# Mutating a minibinder against ribose-5-phosphate isomerase B

The target was bacterial ribose-5-phosphate isomerase B.

Target sequence: MHISLVIGADHRGYELKEFLKKQTQFSLITVSWIDVGAPTSERSDYPVFAVAAVHEMQQQQAHGGVLLCGTAVGMAITANRFAGIYAAVVWKPEIARLAKEDDNANMIALPADYLTQAQTFECVREWLSAQFKEGRYKKRIELIDAIK

Starting binder sequence: MKSLKELQEEFKEFFQKKFDEKGLDLTAKIQPMPQENGKVKFAVVAYENDDLMAAIIYDTKKNDFFPYILSEKFKKELEEIFEDFREYLKEKNQ

In silico complex, binder last:
Amino acid sequence: MHISLVIGADHRGYELKEFLKKQTQFSLITVSWIDVGAPTSERSDYPVFAVAAVHEMQQQQAHGGVLLCGTAVGMAITANRFAGIYAAVVWKPEIARLAKEDDNANMIALPADYLTQAQTFECVREWLSAQFKEGRYKKRIELIDAIK
Amino acid sequence: MKSLKELQEEFKEFFQKKFDEKGLDLTAKIQPMPQENGKVKFAVVAYENDDLMAAIIYDTKKNDFFPYILSEKFKKELEEIFEDFREYLKEKNQ
């Protein structure tokens, strides 16, 4: 199965972003990455990259997204300002899987200061391999979408 | 036909002029973005001192832009400037 993912990071997430871009096979899923920056490890402000990532999803160029900064929290906060985005902060593979299964997360935010390359890979793999449960979980998402 | 760098400077100058005309203490800067698969995008970002206040994402392939206001402080003025930029792009294509 082939999917397109957008990826963005500030300077603290830059090295893990470059590592993930080299990973194109996650179990049975082949990923094409769309890199929205940062383009270097120089100091940068993460909101612009979260916004650029959301833009790629709104333009239907990416089926989901991976965001990286020091704690991931600011990336998720920024991305969740946009309708149709369900960004989850994930710091271990079990949480990555549950974010998809329970909450239909279409973006994950990874805390670069707290994850190794191997842990980061496993989080992405688990998120991509998971299936949204639907049913009553879908009804909960609909309640979230109704918030004005 | 302008190079990417020349286009970036043109857009940076457009926004800086608009900020100055409205008396806004904002500085326009270019945030480069990686080029992938023939897609060329960049951001024009607006700073008040060190605080990021807004960004636009310009898509060279579509010749269109997508604005994002990250602070409420200058929201009305920025919305007006973004409309001015939309008209500017239309005139440039004629």

All structures and effects on binding described here were predicted by computation, and none was measured.

## Step 1. P32A

The mutation P32A was predicted to be neutral. Binder Pro32, in a loop, only grazed target Pro39, and alanine did the same. Binder Met33 gained a contact with target Ala52 without evident benefit, and the starting design remained the current lead.

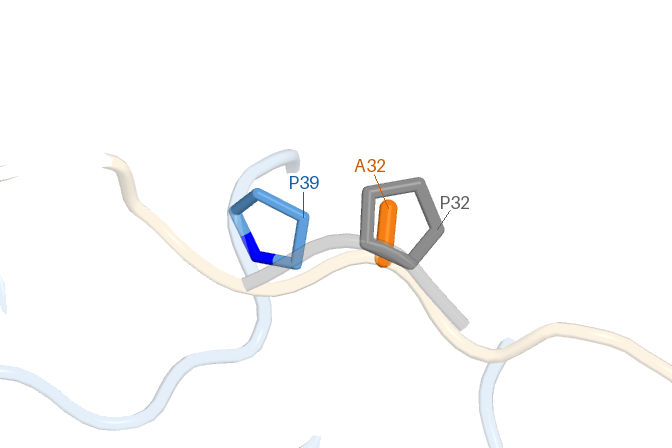
P32A beside target Pro39, with the old side chain gray, the new one orange and the target blue. Only one of the repeated predictions is pictured each time, with dashes for its possible hydrogen bonds; the text counts only contacts that most of the models share.

## Step 2. K41L

K41L, on the binder's second strand, left predicted binding about the same and was not kept. Lys41 had formed a salt bridge with target Glu56, whereas leucine just brushed target His55 and Glu56. New packing of binder Met33 and Ile57 against target Ala52 and Val51, respectively, may have offset the loss.

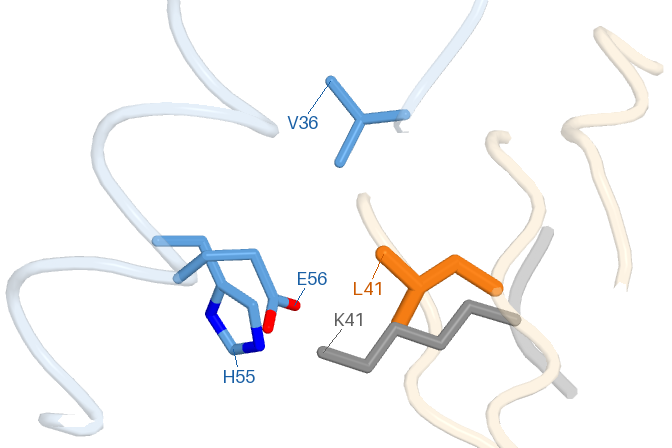
K41L with target Val36, His55 and Glu56.

## Step 3. K41M

K41M also had no appreciable predicted effect. Methionine gave up the salt bridge for glancing contacts with target Val36, His55 and Glu56, while binder Met33 again met target Ala52. The charge pair seemed dispensable in this background, although the lead retained lysine.

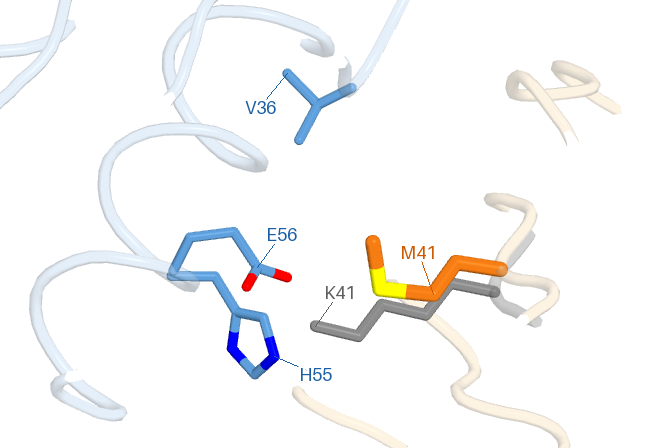
K41M with target Val36, His55 and Glu56.

## Step 4. E36A

The loop mutation E36A was predicted to be neutral and was set aside. Binder Glu36 had formed a salt bridge with target Lys21, lain against target Ile34 and Asp35, and hydrogen-bonded to the Asp35 backbone. Alanine made no lasting contact. Glutamate had also placed its negative charge near that of Asp35, so relief of repulsion may have balanced the lost interactions.

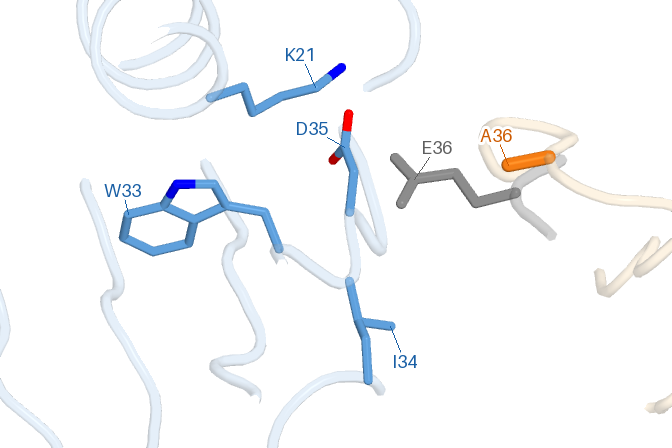
E36A with target Lys21, Trp33, Ile34 and Asp35.

## Step 5. T60V

With T60V, the design was predicted to bind better, and it became the current lead. The mutation replaced a hydroxyl with a methyl group in a binder loop. Neither threonine nor valine touched the target consistently, so the contacts did not explain the gain.

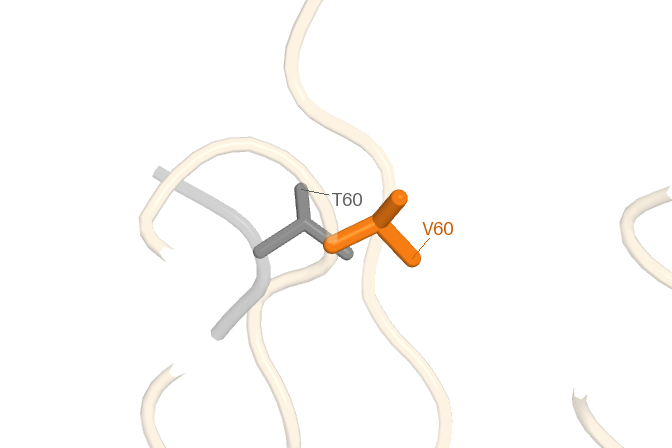
T60V, with no target residue near enough to be drawn.

## Step 6. P32W

P32W was predicted to be deleterious and was discarded. Binder Pro32 had lightly touched target Pro39, but the tryptophan variant gave no reliable pose from which to read contacts. The loop may have tolerated a small replacement such as alanine more readily than a bulky ring.

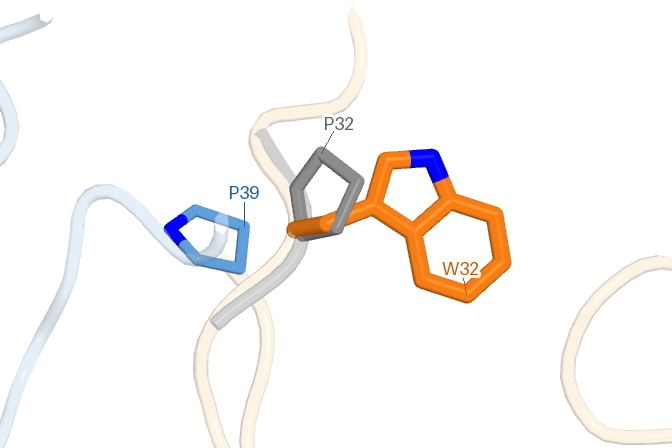
P32W beside target Pro39.

## Step 7. L52I

Predicted binding was essentially unchanged by L52I, on the binder's third strand. Leucine and isoleucine both rested against target Pro47, so moving the branch point of this hydrophobic side chain apparently mattered little. The lead kept Leu52.

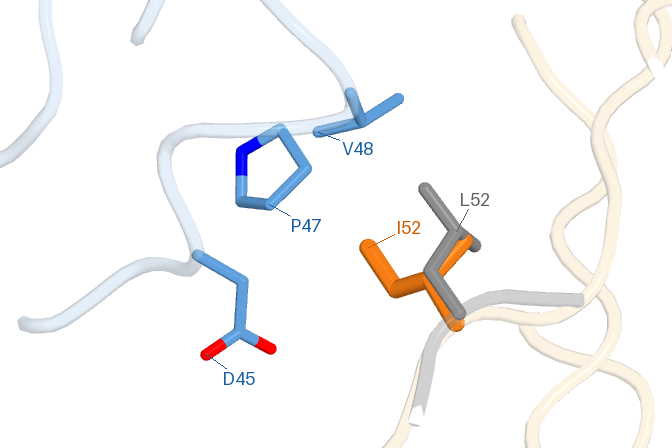
L52I with target Asp45, Pro47 and Val48.

## Step 8. E36D

The predicted effect of E36D was neutral, and the lead stood. In the current lead, binder Glu36 had just its hydrogen bond to the backbone of target Asp35. The shorter aspartate lost this and only skimmed target Trp33 and Asp35. As with alanine, the result suggested that glutamate contributed little overall.

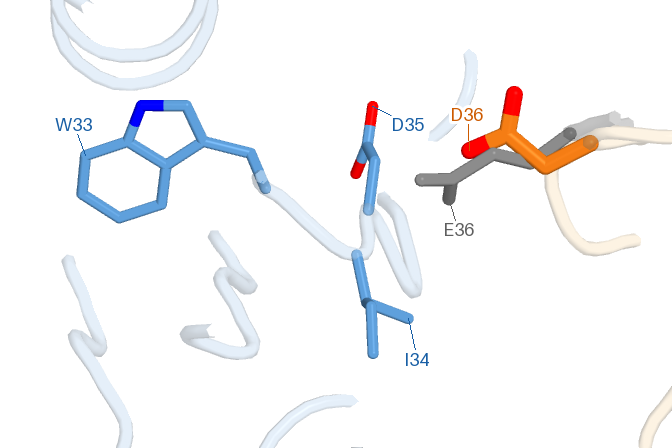
E36D with target Trp33, Ile34 and Asp35.

## Step 9. Q31L

Q31L, on the binder's first strand, was predicted to destabilize the complex and was dropped. Glutamine and leucine both lay against target Val48 and Phe49, and binder Leu52 even gained a contact with Val48. These contacts did not account for the loss, a reminder that a hydrophobic patch need not favor a more hydrophobic partner.

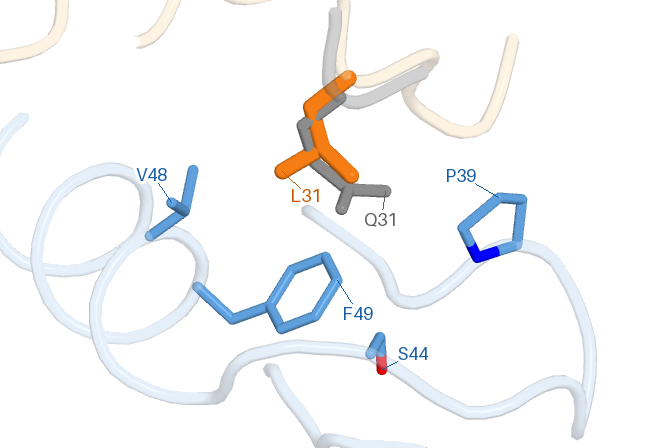
Q31L with target Pro39, Ser44, Val48 and Phe49.

## Step 10. E36L

The E36L variant was predicted to bind worse and was not retained. Leucine leaned on target Ile34 but lacked the hydrogen bond to the backbone of target Asp35. Alanine and aspartate had lost that bond without penalty, so the cost more plausibly came from placing a large nonpolar group beside polar atoms.

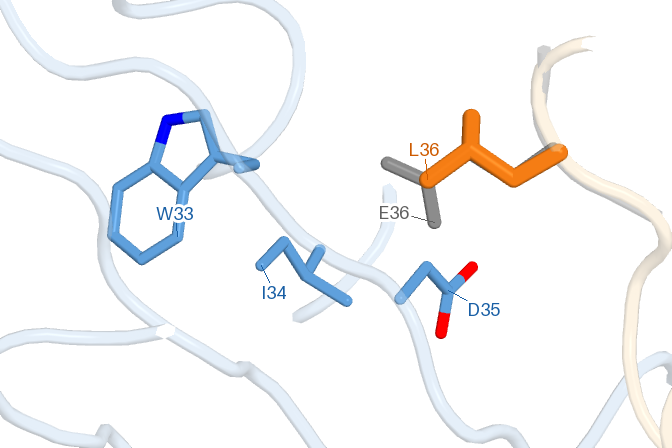
E36L with target Trp33, Ile34 and Asp35.

## Step 11. E36N

E36N was predicted to be beneficial, and it joined T60V in the current lead. Asparagine preserved the hydrogen bond to the backbone of target Asp35 and added packing against target Ile34 and Asp35. Binder Leu52 also came against target Val48. A neutral amide probably suited this site because it could hydrogen-bond without bringing a negative charge near Asp35.

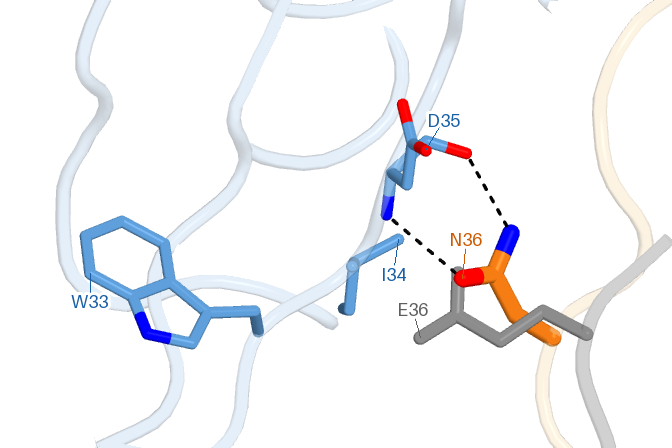
E36N with target Trp33, Ile34 and Asp35.

## Step 12. A55V

A55V, on the binder's third strand, was predicted to stabilize the complex and was carried forward. Alanine had made no persistent contact, whereas valine reached Val48 and Val51 on a target helix, probably filling a hydrophobic gap. Elsewhere, binder Lys41 gained a hydrogen bond to target His55, and binder Leu70 lost its contact with target Phe82.

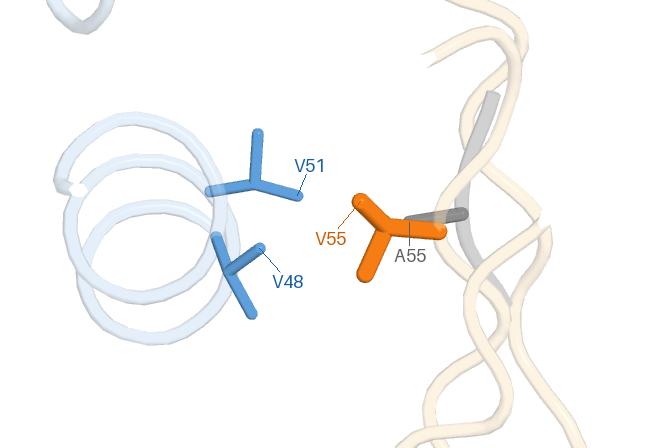
A55V with target Val48 and Val51.

## Step 13. K41R

For K41R the predicted effect was negative, so the lead kept lysine. Arginine maintained the salt bridge with target Glu56 but lost the hydrogen bond to target His55. Positive charge alone appeared insufficient, perhaps because the broad guanidinium group could not engage both partners.

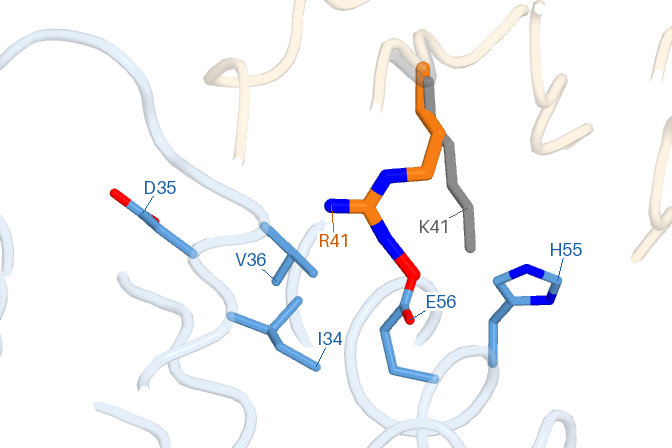
K41R with target Ile34, Asp35, Val36, His55 and Glu56.

## Step 14. Y68W

Y68W, on the binder's fourth strand, was predicted to be strongly deleterious and was rejected. Tyr68 had nestled against target Val51, His55 and Phe82 while hydrogen-bonding to target His55 and Gln58. Tryptophan kept the packing but lost the hydrogen bonds. Binder Val55 also parted from target Val51, and binder Ile57 from target His55, suggesting that the larger ring disturbed the surrounding fit.

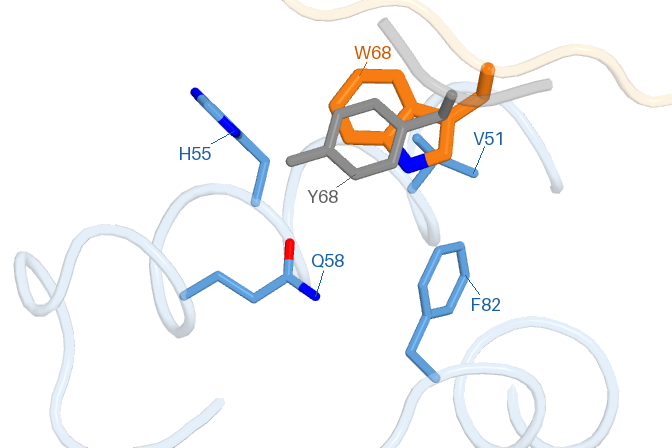
Y68W with target Val51, His55, Gln58 and Phe82.

## Step 15. K41L

Made again, now in the current lead, K41L was predicted to destabilize the complex and was not adopted. Leucine touched target Glu56 but lost both the salt bridge to it and the hydrogen bond to target His55. Binder Lys39 traded its hydrogen bond to target Gln61 for packing and a salt bridge with Glu56, and binder Met33 met target Ala52. The same mutation had been neutral in step 2, possibly because Lys41 then had no bond to His55 to lose.

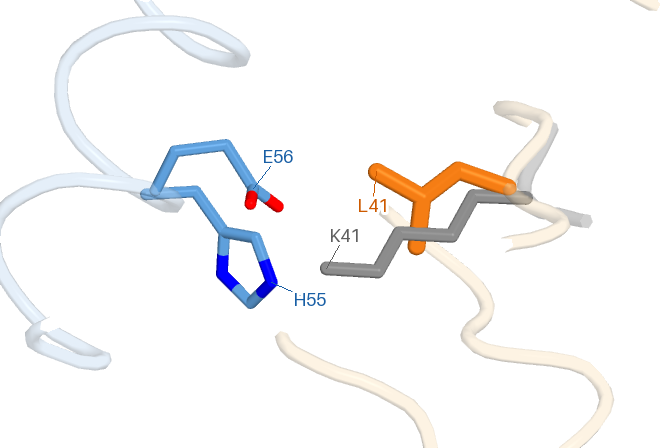
K41L with target His55 and Glu56.

## Step 16. L52R

With L52R, the design was predicted to bind worse, and the lead was unchanged. Binder Leu52 had packed against target Val48, whereas arginine lay against target Asp45 and formed a salt bridge with it. The new charge pair apparently did not repay the lost hydrophobic contact.

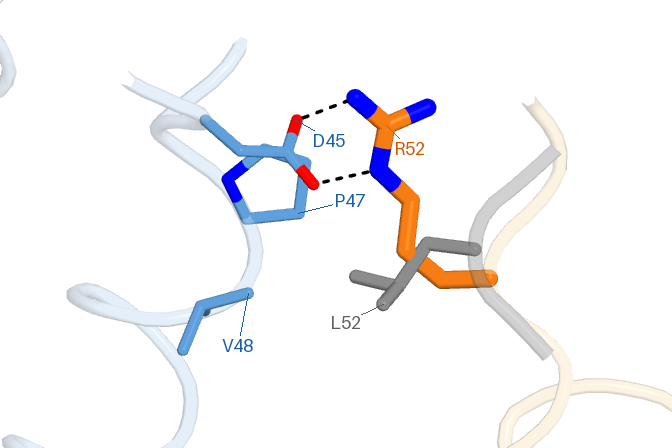
L52R with target Asp45, Pro47 and Val48.

## The final design

The best design combined T60V, E36N and A55V, and was predicted to bind far better than the starting design, with a confidently modelled interface.

Final binder sequence: MKSLKELQEEFKEFFQKKFDEKGLDLTAKIQPMPQNNGKVKFAVVAYENDDLMAVIIYDVKKNDFFPYILSEKFKKELEEIFEDFREYLKEKNQ

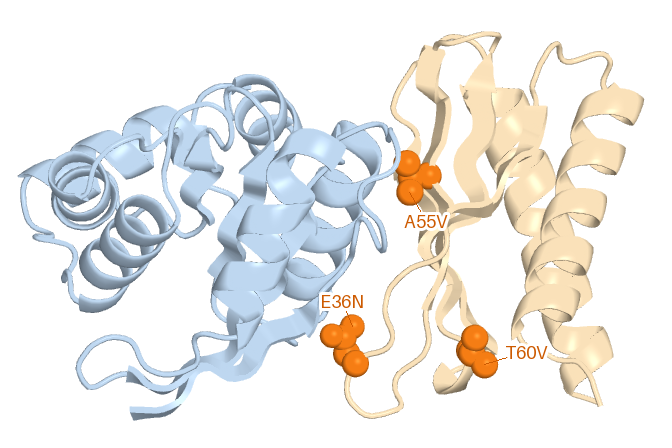
The final complex, with the target pale blue, the binder pale orange and the side chains that differ from the start as orange spheres.

## What the target wants from a binder

The predictions favored hydrophobic side chains of moderate size along the target helix bearing Val48, Val51, Ala52 and His55. Binder Val45, Leu52, Val55, Ile57 and Leu70 covered this surface, with Phe66 against target His55 and Gln59. Valine was preferred to alanine at binder position 55, and either leucine or isoleucine served at 52.

Around this core, the predictions favored side chains able to make specific hydrogen bonds: binder Tyr68 to target His55 and Gln58, binder Lys41 to target His55 alongside its salt bridge with Glu56, and uncharged binder Asn36 to the backbone of target Asp35. Binder Gln31 and Val60 were also preferred, for reasons the contacts left open. Binder Pro34 lay on the target loop around Gly37, while binder Tyr47 and Lys62 hydrogen-bonded to target Asp45 and Gln59, respectively, but these positions were never varied.

The binder substitution most disfavored by the predictions was tryptophan at 68. They also argued against tryptophan at 32, leucine at 31 or 36, arginine at 52, and arginine or leucine at 41 once lysine there engaged both of its partners.